Engineer: The target is a DUF5063 domain-containing protein from Bacteroidota.

Target sequence: MDQEEILDEAVYSPYALEFLAIAQKFCLFIEEVHKHKKKEIYNSLHKALPLLYVKGSLLPDVYVEDFGMNEKYVTVENWQDVFNELRQIFGIDDEYWFIENDNPLNDLVKGSISDNLTDIYQDMKDFVILYQKPIRDAKKIAVWEIKELFMSHWGVRAVNLLKVIHYKLYSEKIGRDLNYSGD

Starting minibinder: MSLEELLRKMASAISSGASDEEFEELMRAFREEMRRESSSGSSSSLSPEELKEKYRPYLALYHRYMRRRRRQ

Co-folded model of the target and the binder:
């Protein structure tokens, strides 16, 4: 079996199918986010984002010959609608400060939970829709692309969000560990 | 129009504030040229590795366009 035949079969592997299932569940959660309170959203994402990241890191290499079946589902309007809904839900919690990796002056940069989360949703939704087409070349593009975007786009966004959400959930505990006074 | 020229046009469209329709036409043209380059019977068709090298900047420009729209 040559390398091209092995990579062709990888698009149907358990790793790709497991990622699809998790990506679908994530997309459905974001699409129904208005049904949840902010704390419930943090609790769900606190589990969903690490799972998505781990499964993203396990995505197989896939051989793609024909990129013509690449299609994008999420429009600018869809993206904006999701972003606006999330921003309204998170309210004053939405913005946070961080030090960017390639900022040698250690200047703080402002981030947004809704911005990062919508970017992850965009990548997941485009993947789910493309992979589910009954066309092998579309599935190959979908898996190859979502792995590329793990490395360049949504993976780091999941990491950024996990840190922020961890603090939203556990700031009281973190304060006790770092600043125990004995009072 | 070559994949390289389409990438340059996409970058220019972002900086000039092109409409969503204009940018999506460039994306469609890029996809059509990708298909032509991958399935051409000519000796000048691109290899899968060369197509990947053109597709990565396309993805970056797509995300850059979406970010620009947010900030308007």
């Amino acid at each position: 079996m040559d390398q091209e035949e092995i990579l062709d079969e990888a698009v149907y592997s358990p790793y790709a199918l497991e990622f699809l299932a998790i990506a679908q569940k994530f997309c459905l959660f974001i699409e129904e986010v208005h049904k949840h309170k902010k704390k419930e959203i943090y609790n769900s994402l606190h589990k969903a984002l690490p799972l998505l990241y781990v499964k993203g890191s396990l995505l197989p290499d896939v051989y793609v010959e024909d990129f013509g079946m690449n299609e994008k589902y999420v429009t600018v309007e869809n993206w904006q609608d999701v972003f606006n809904e999330l921003r309204q839900i998170f309210g004053i919690d939405d913005e946070y400060w961080f030090i960017e990796n390639d900022n040698p002056l250690n200047d703080l940069v402002k981030g947004s939970i809704s911005d990062n989360l919508t970017d992850i949703y965009q990548d997941m939704k485009d993947f789910v829709i493309l992979y589910q087409k009954p066309i092998r070349d579309a599935k190959k593009i979908a898996v190859w692309e979502i792995k590329e975007l793990f490395m360049s786009h949504w993976g780091v966004r999941a990491v950024n969000l996990l840190k922020v959400i961890h603090y939203k959930l556990y700031s009281e505990k973190i304060g006790r560990d770092l600043n125990y006074s004995g009072d | 129009m070559s994949l390289e020229e389409l990438l340059r046009k996409m970058a220019s469209a972002i900086s000039s504030g092109a409409s969503d329709e204009e940018f999506e036409e460039l994306m469609r043209a890029f996809r059509e040229e990708m298909r032509r380059e991958s399935s051409s019977g000519s000796s000048s068709s691109l290899s899968p590795e060369e197509l990947k090298e053109k597709y990565r900047p396309y993805l970056a420009l797509y995300h850059r366009y979406m970010r620009r729209r947010r900030r308007q």

Analyst: All structures here are computed, and every change in binding is a model's judgment of the interface, not a measurement.

Engineer: What does Y58→R do, in the binder's third helix?

Analyst: It makes a poorer predicted binder. The tyrosine only grazes target N70, whereas the arginine lies against target W144 and forms a salt bridge with E148. That looks attractive, but the binder also shifts its pose, so the new pairing may come at the expense of the overall fit.

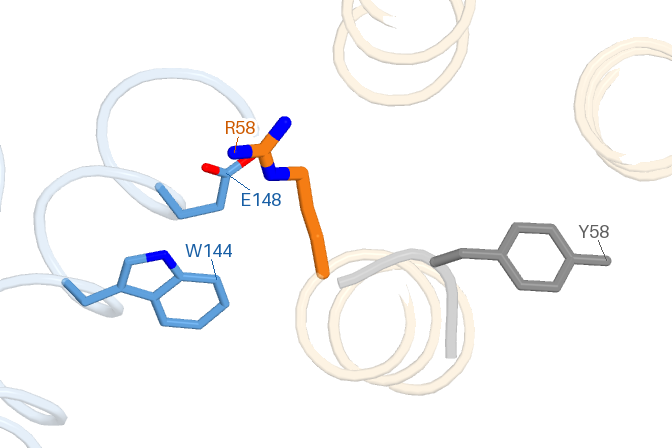
Y58→R near target W144 and E148, with the old binder laid onto the new pose; the old side chain is gray, the new one orange and the target's residues blue. Only one of the repeated predictions is pictured each time, with dashes for its possible hydrogen bonds; the description keeps to bonds found in a majority of the models.

Engineer: And Y62→D with R67→W, in the same helix?

Analyst: A large predicted loss. Binder Y62 rests against target K72 and Q122 and hydrogen-bonds to Q122, D126 and the backbone of V74, while binder R67 sits near the like-charged target R157. The variant has no reliable placement. A short acid facing D126 could outweigh any relief from removing the arginine, though the two effects can't be separated.

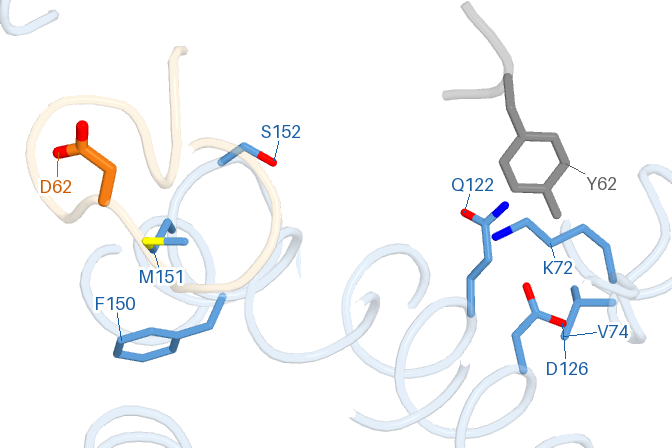
Y62→D laid onto the earlier pose, near target K72, V74, Q122 and D126.

Engineer: What about M66→F, toward the end of that helix?

Analyst: This is a better predicted binder and becomes the current lead. Methionine touches target V76, W79 and Q122; phenylalanine keeps those and reaches V74 and T75 too. Its broad, rigid ring probably covers this largely nonpolar patch more fully. Binder M27 also gains contact with target K72.

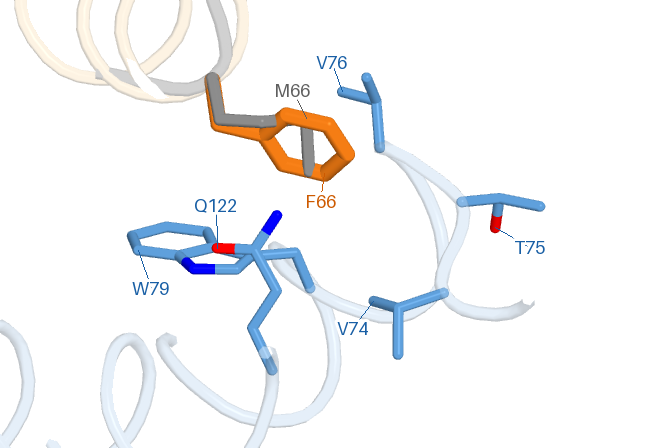
M66→F among target V74, T75, V76, W79 and Q122.

Engineer: Next, R56→H and Y62→W, both in helix 3?

Analyst: The pair gives a much poorer predicted binder. Histidine still touches target W144 and E148, but without arginine's salt bridge to E148. Tryptophan lies against target K72, Q122 and D126 but makes none of tyrosine's hydrogen bonds. Binder M27 and F66 also lose touch with target K72 and V74, respectively. Either mutation could be responsible, since both give up polar bonds.

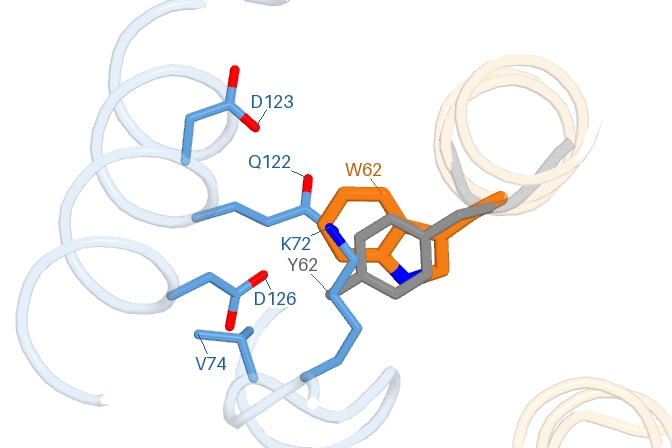
Y62→W beside target K72, V74, Q122, D123 and D126.

Engineer: How does R31→W fare, in helix 2?

Analyst: It comes out as a predicted loss. In the current lead, the arginine lies along target G68 and N70 and pairs with E71. Tryptophan retains only N70, and there is some rearrangement elsewhere, including M27 leaving target K72. This polar loop seems to suit a flexible, positive side chain better.

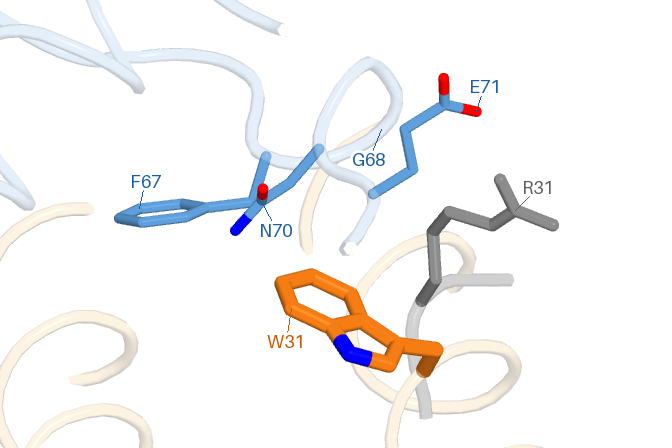
R31→W by target F67, G68, N70 and E71.

Engineer: Suppose helix 3 takes K52→Y and F66→N?

Analyst: The predicted loss is large. Binder K52 had touched target F67 and W144, and F66 had covered the patch around target V76 and W79; now the model cannot place the binder with confidence. Small, polar asparagine seems ill suited to that patch, but the tyrosine may contribute too.

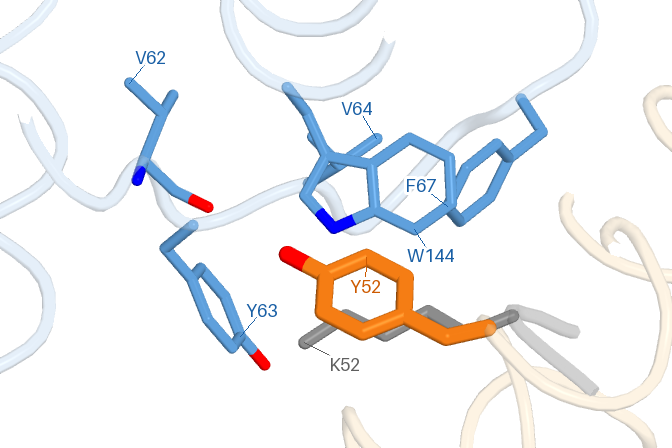
K52→Y laid onto the earlier pose, near target Y63, V64, F67 and W144.

Engineer: What of L51→I with R69→P, near opposite ends of helix 3?

Analyst: Together they make a poorer predicted binder. Isoleucine touches target F67 as leucine does, but proline gives up arginine's contact with target V76. Binder R70 loses target W79 and D115, although binder R67 gains a salt bridge to target D119. Proline lacks the backbone hydrogen a helix needs and may unsettle this end, though its effect isn't isolated.

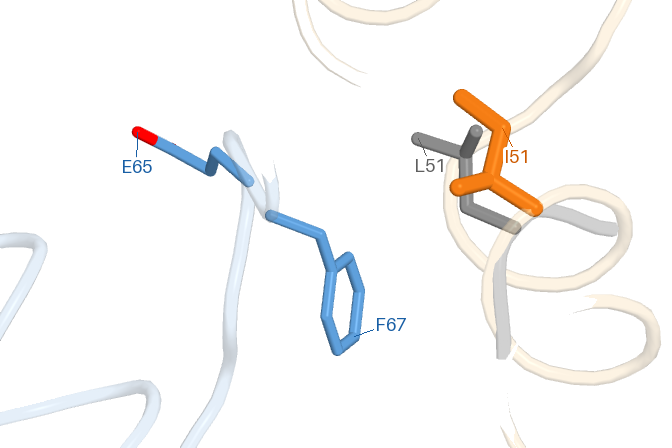
L51→I beside target E65 and F67.

Engineer: And R69→P paired with D20→Y, in helix 2?

Analyst: That brings a large predicted loss. Both original residues touch target V76, and the variant has no dependable pose. Proline is again a suspect, but the bulky tyrosine could add trouble of its own.

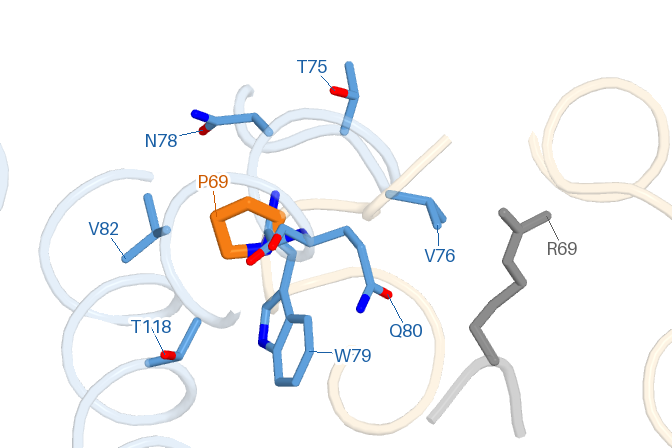
R69→P laid onto the earlier pose, near target T75, V76, W79 and Q80.

Engineer: What happens with F66→Q alone?

Analyst: It is a far poorer predicted binder. Glutamine still reaches target V76 and W79 but loses V74, T75 and Q122. It is about as long as the original methionine, which suggests that length is not enough and the patch favors a broad nonpolar surface.

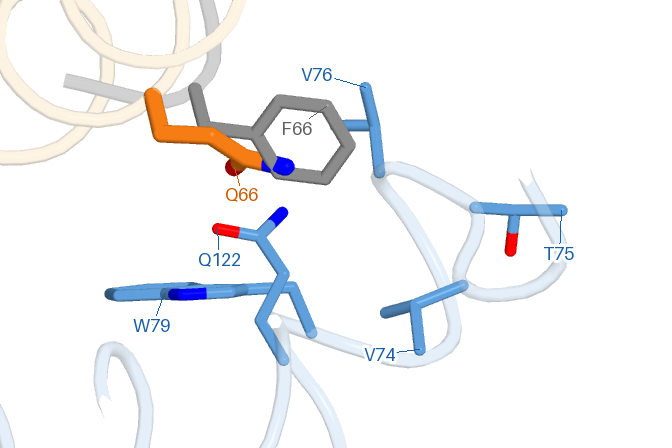
F66→Q facing target V74, T75, V76, W79 and Q122.

Engineer: How about P48→I, at the start of helix 3?

Analyst: The result is a large predicted loss. Proline rests against target Y63, while the isoleucine variant finds no convincing position. Proline often suits a helix's first turn, and a branched side chain may fit badly here, but the contacts don't settle the cause.

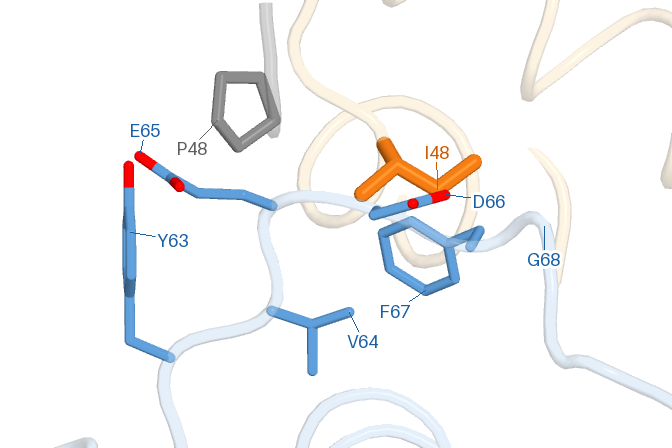
P48→I laid onto the earlier pose, near target Y63, V64, E65 and F67.

Engineer: And P48→R at the same position?

Analyst: A predicted gain, so it joins F66 in the current lead. Arginine keeps the contact with target Y63 and adds a hydrogen bond to it, plausibly helped by its reach and flexibility. Binder R35 now pairs with target D66, and binder Y55 settles against target I141 and E145, although some contacts elsewhere drop away.

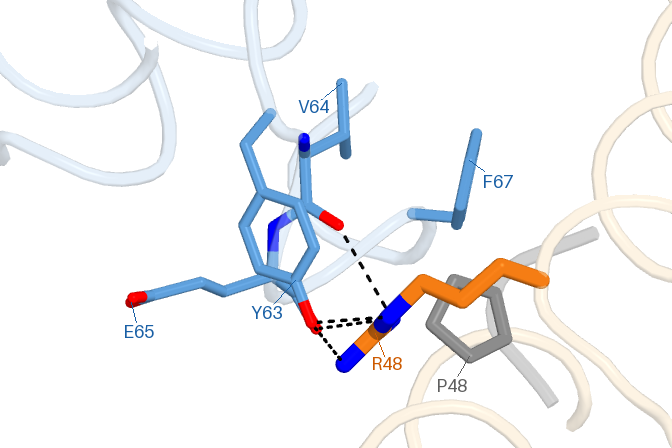
P48→R beside target Y63, V64, E65 and F67.

Engineer: What do K52→E and F66→L do together?

Analyst: They produce a much poorer predicted binder. Glutamate keeps lysine's contacts with target F67 and W144 and even hydrogen-bonds to W144. Leucine, however, holds only V76 of the ring's patch, and binder Y62 and H63 lose their hydrogen bonds to target D126 and D123. That points toward leucine being too small, though adding an acid near an acidic surface may also cost something.

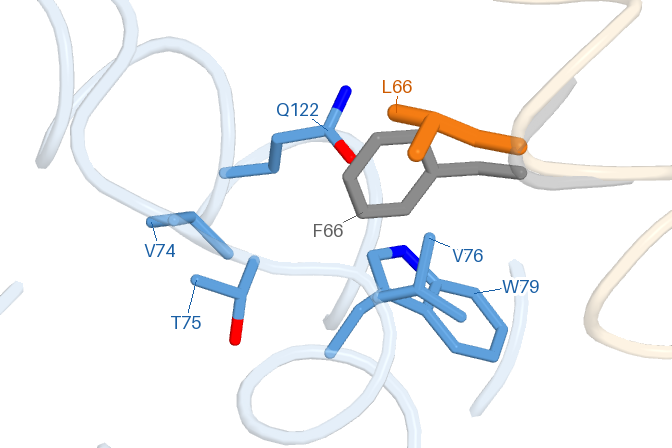
F66→L facing target V74, T75, V76, W79 and Q122.

Engineer: Now R31→T in helix 2 with R56→Y in helix 3?

Analyst: This step is a large predicted loss. Binder R31 had lain along target G68 and N70, and R56 had formed a salt bridge with target E148. Without them, the binder's placement is uncertain. Losing two positive charges against an acidic face is a plausible cause, but their shares are unknown.

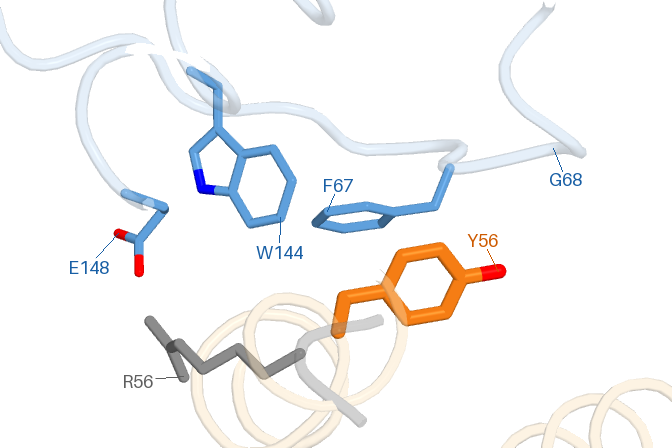
R56→Y with target F67, G68, W144 and E148.

Engineer: What about K52→A by itself?

Analyst: Predicted binding is essentially unchanged, and the current lead keeps lysine. Alanine still touches target F67 and W144, while binder D20 and R56 regain target V76 and W144, respectively. Lysine's charge and length appear dispensable, which hints that position 66 drove the losses when both sites changed, though tyrosine and glutamate remain untested alone.

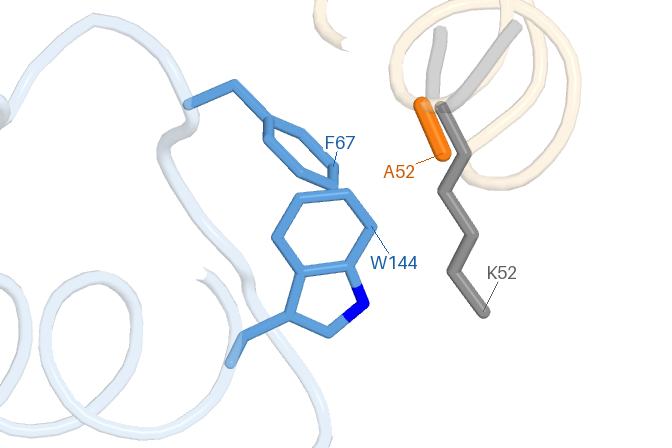
K52→A beside target F67 and W144.

Engineer: And R35→H with S39→T, around the end of helix 2?

Analyst: The pair yields a better predicted binder, and both mutations enter the current lead. Arginine had a salt bridge with target D66 and touched G68; histidine instead sits against D66 and hydrogen-bonds to it. Threonine brushes D66, where serine had no lasting contact, and binder R31 gains a hydrogen bond to the backbone of target N70. A closer fit along this loop may explain it, but neither mutation can be credited alone.

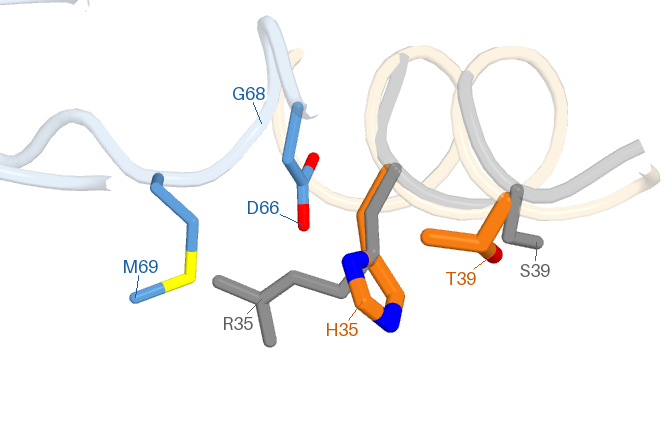
R35→H and S39→T near target D66, G68 and M69.

Engineer: What does R48→Y do at the start of helix 3?

Analyst: It causes a large predicted loss. Arginine touches and hydrogen-bonds to target Y63, whereas the tyrosine variant has no trustworthy pose. Tyrosine can hydrogen-bond too, so that ability alone seems insufficient. Like isoleucine, it may be too bulky near the backbone, where compact proline and slender arginine fit.

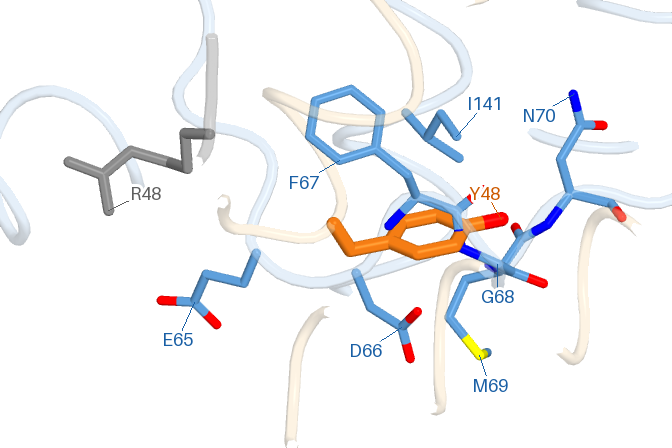
R48→Y laid onto the earlier pose, near target E65, D66, F67 and I141.

Engineer: How does A11→E fare, in helix 1?

Analyst: There is no appreciable predicted change, so alanine stays. Neither side chain makes lasting contact with the target. Binder R31 loses its hydrogen bond to the backbone of target N70, apparently at little cost.

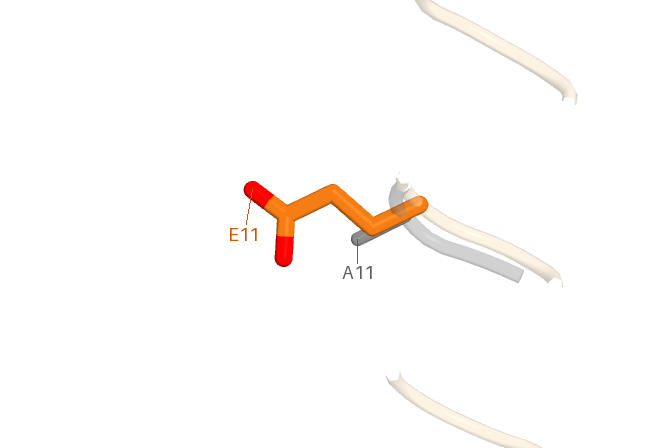
A11→E, with no target residue close enough to be drawn.

Engineer: Which design comes out best overall?

Analyst: The one carrying M66→F, P48→R, R35→H and S39→T. It is a far better predicted binder than the starting design, with a confidently modelled interface.

Final sequence: MSLEELLRKMASAISSGASDEEFEELMRAFREEMHRESTSGSSSSLSREELKEKYRPYLALYHRYFRRRRRQ

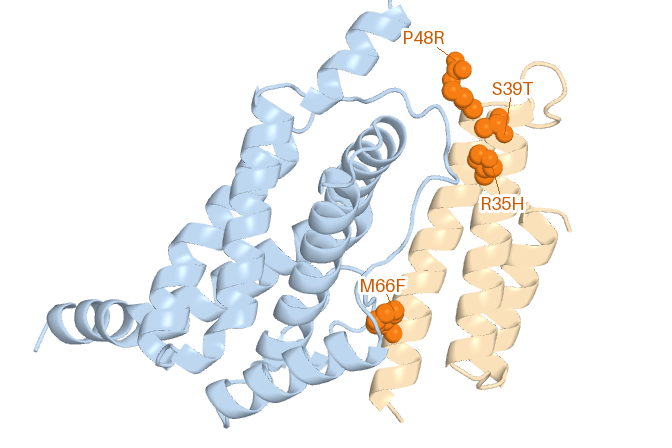
The final complex, with the target pale blue, the binder pale orange and the side chains that differ from the start as orange spheres.

Engineer: So what does this target want from a binder?

Analyst: The predictions favor an interface carried mainly by helix 3. At binder position 66, they prefer phenylalanine, spread over target V74, T75, V76, W79 and Q122. At 48, they prefer arginine, hydrogen-bonded to target Y63. In between, binder Y62 and H63 hydrogen-bond to target Q122, D126 and D123, while binder L51, Y55 and L59 cover the surface around target F67, W144 and L149. Binder R56 and R70 supply positive partners for target E148, D115 and D119. Several of these roles rest on modelled contacts or paired mutations only.

From helix 2, the predictions favor R31 along the target loop at N70, and H35 together with T39 beside target D66. Binder position 52 tolerates alanine, and 11 tolerates glutamate.

They disfavor smaller or polar residues at 66, isoleucine or tyrosine at 48, tryptophan at 31 and arginine at 58. With less certainty, they also argue against replacing Y62 or R56, or putting proline at 69.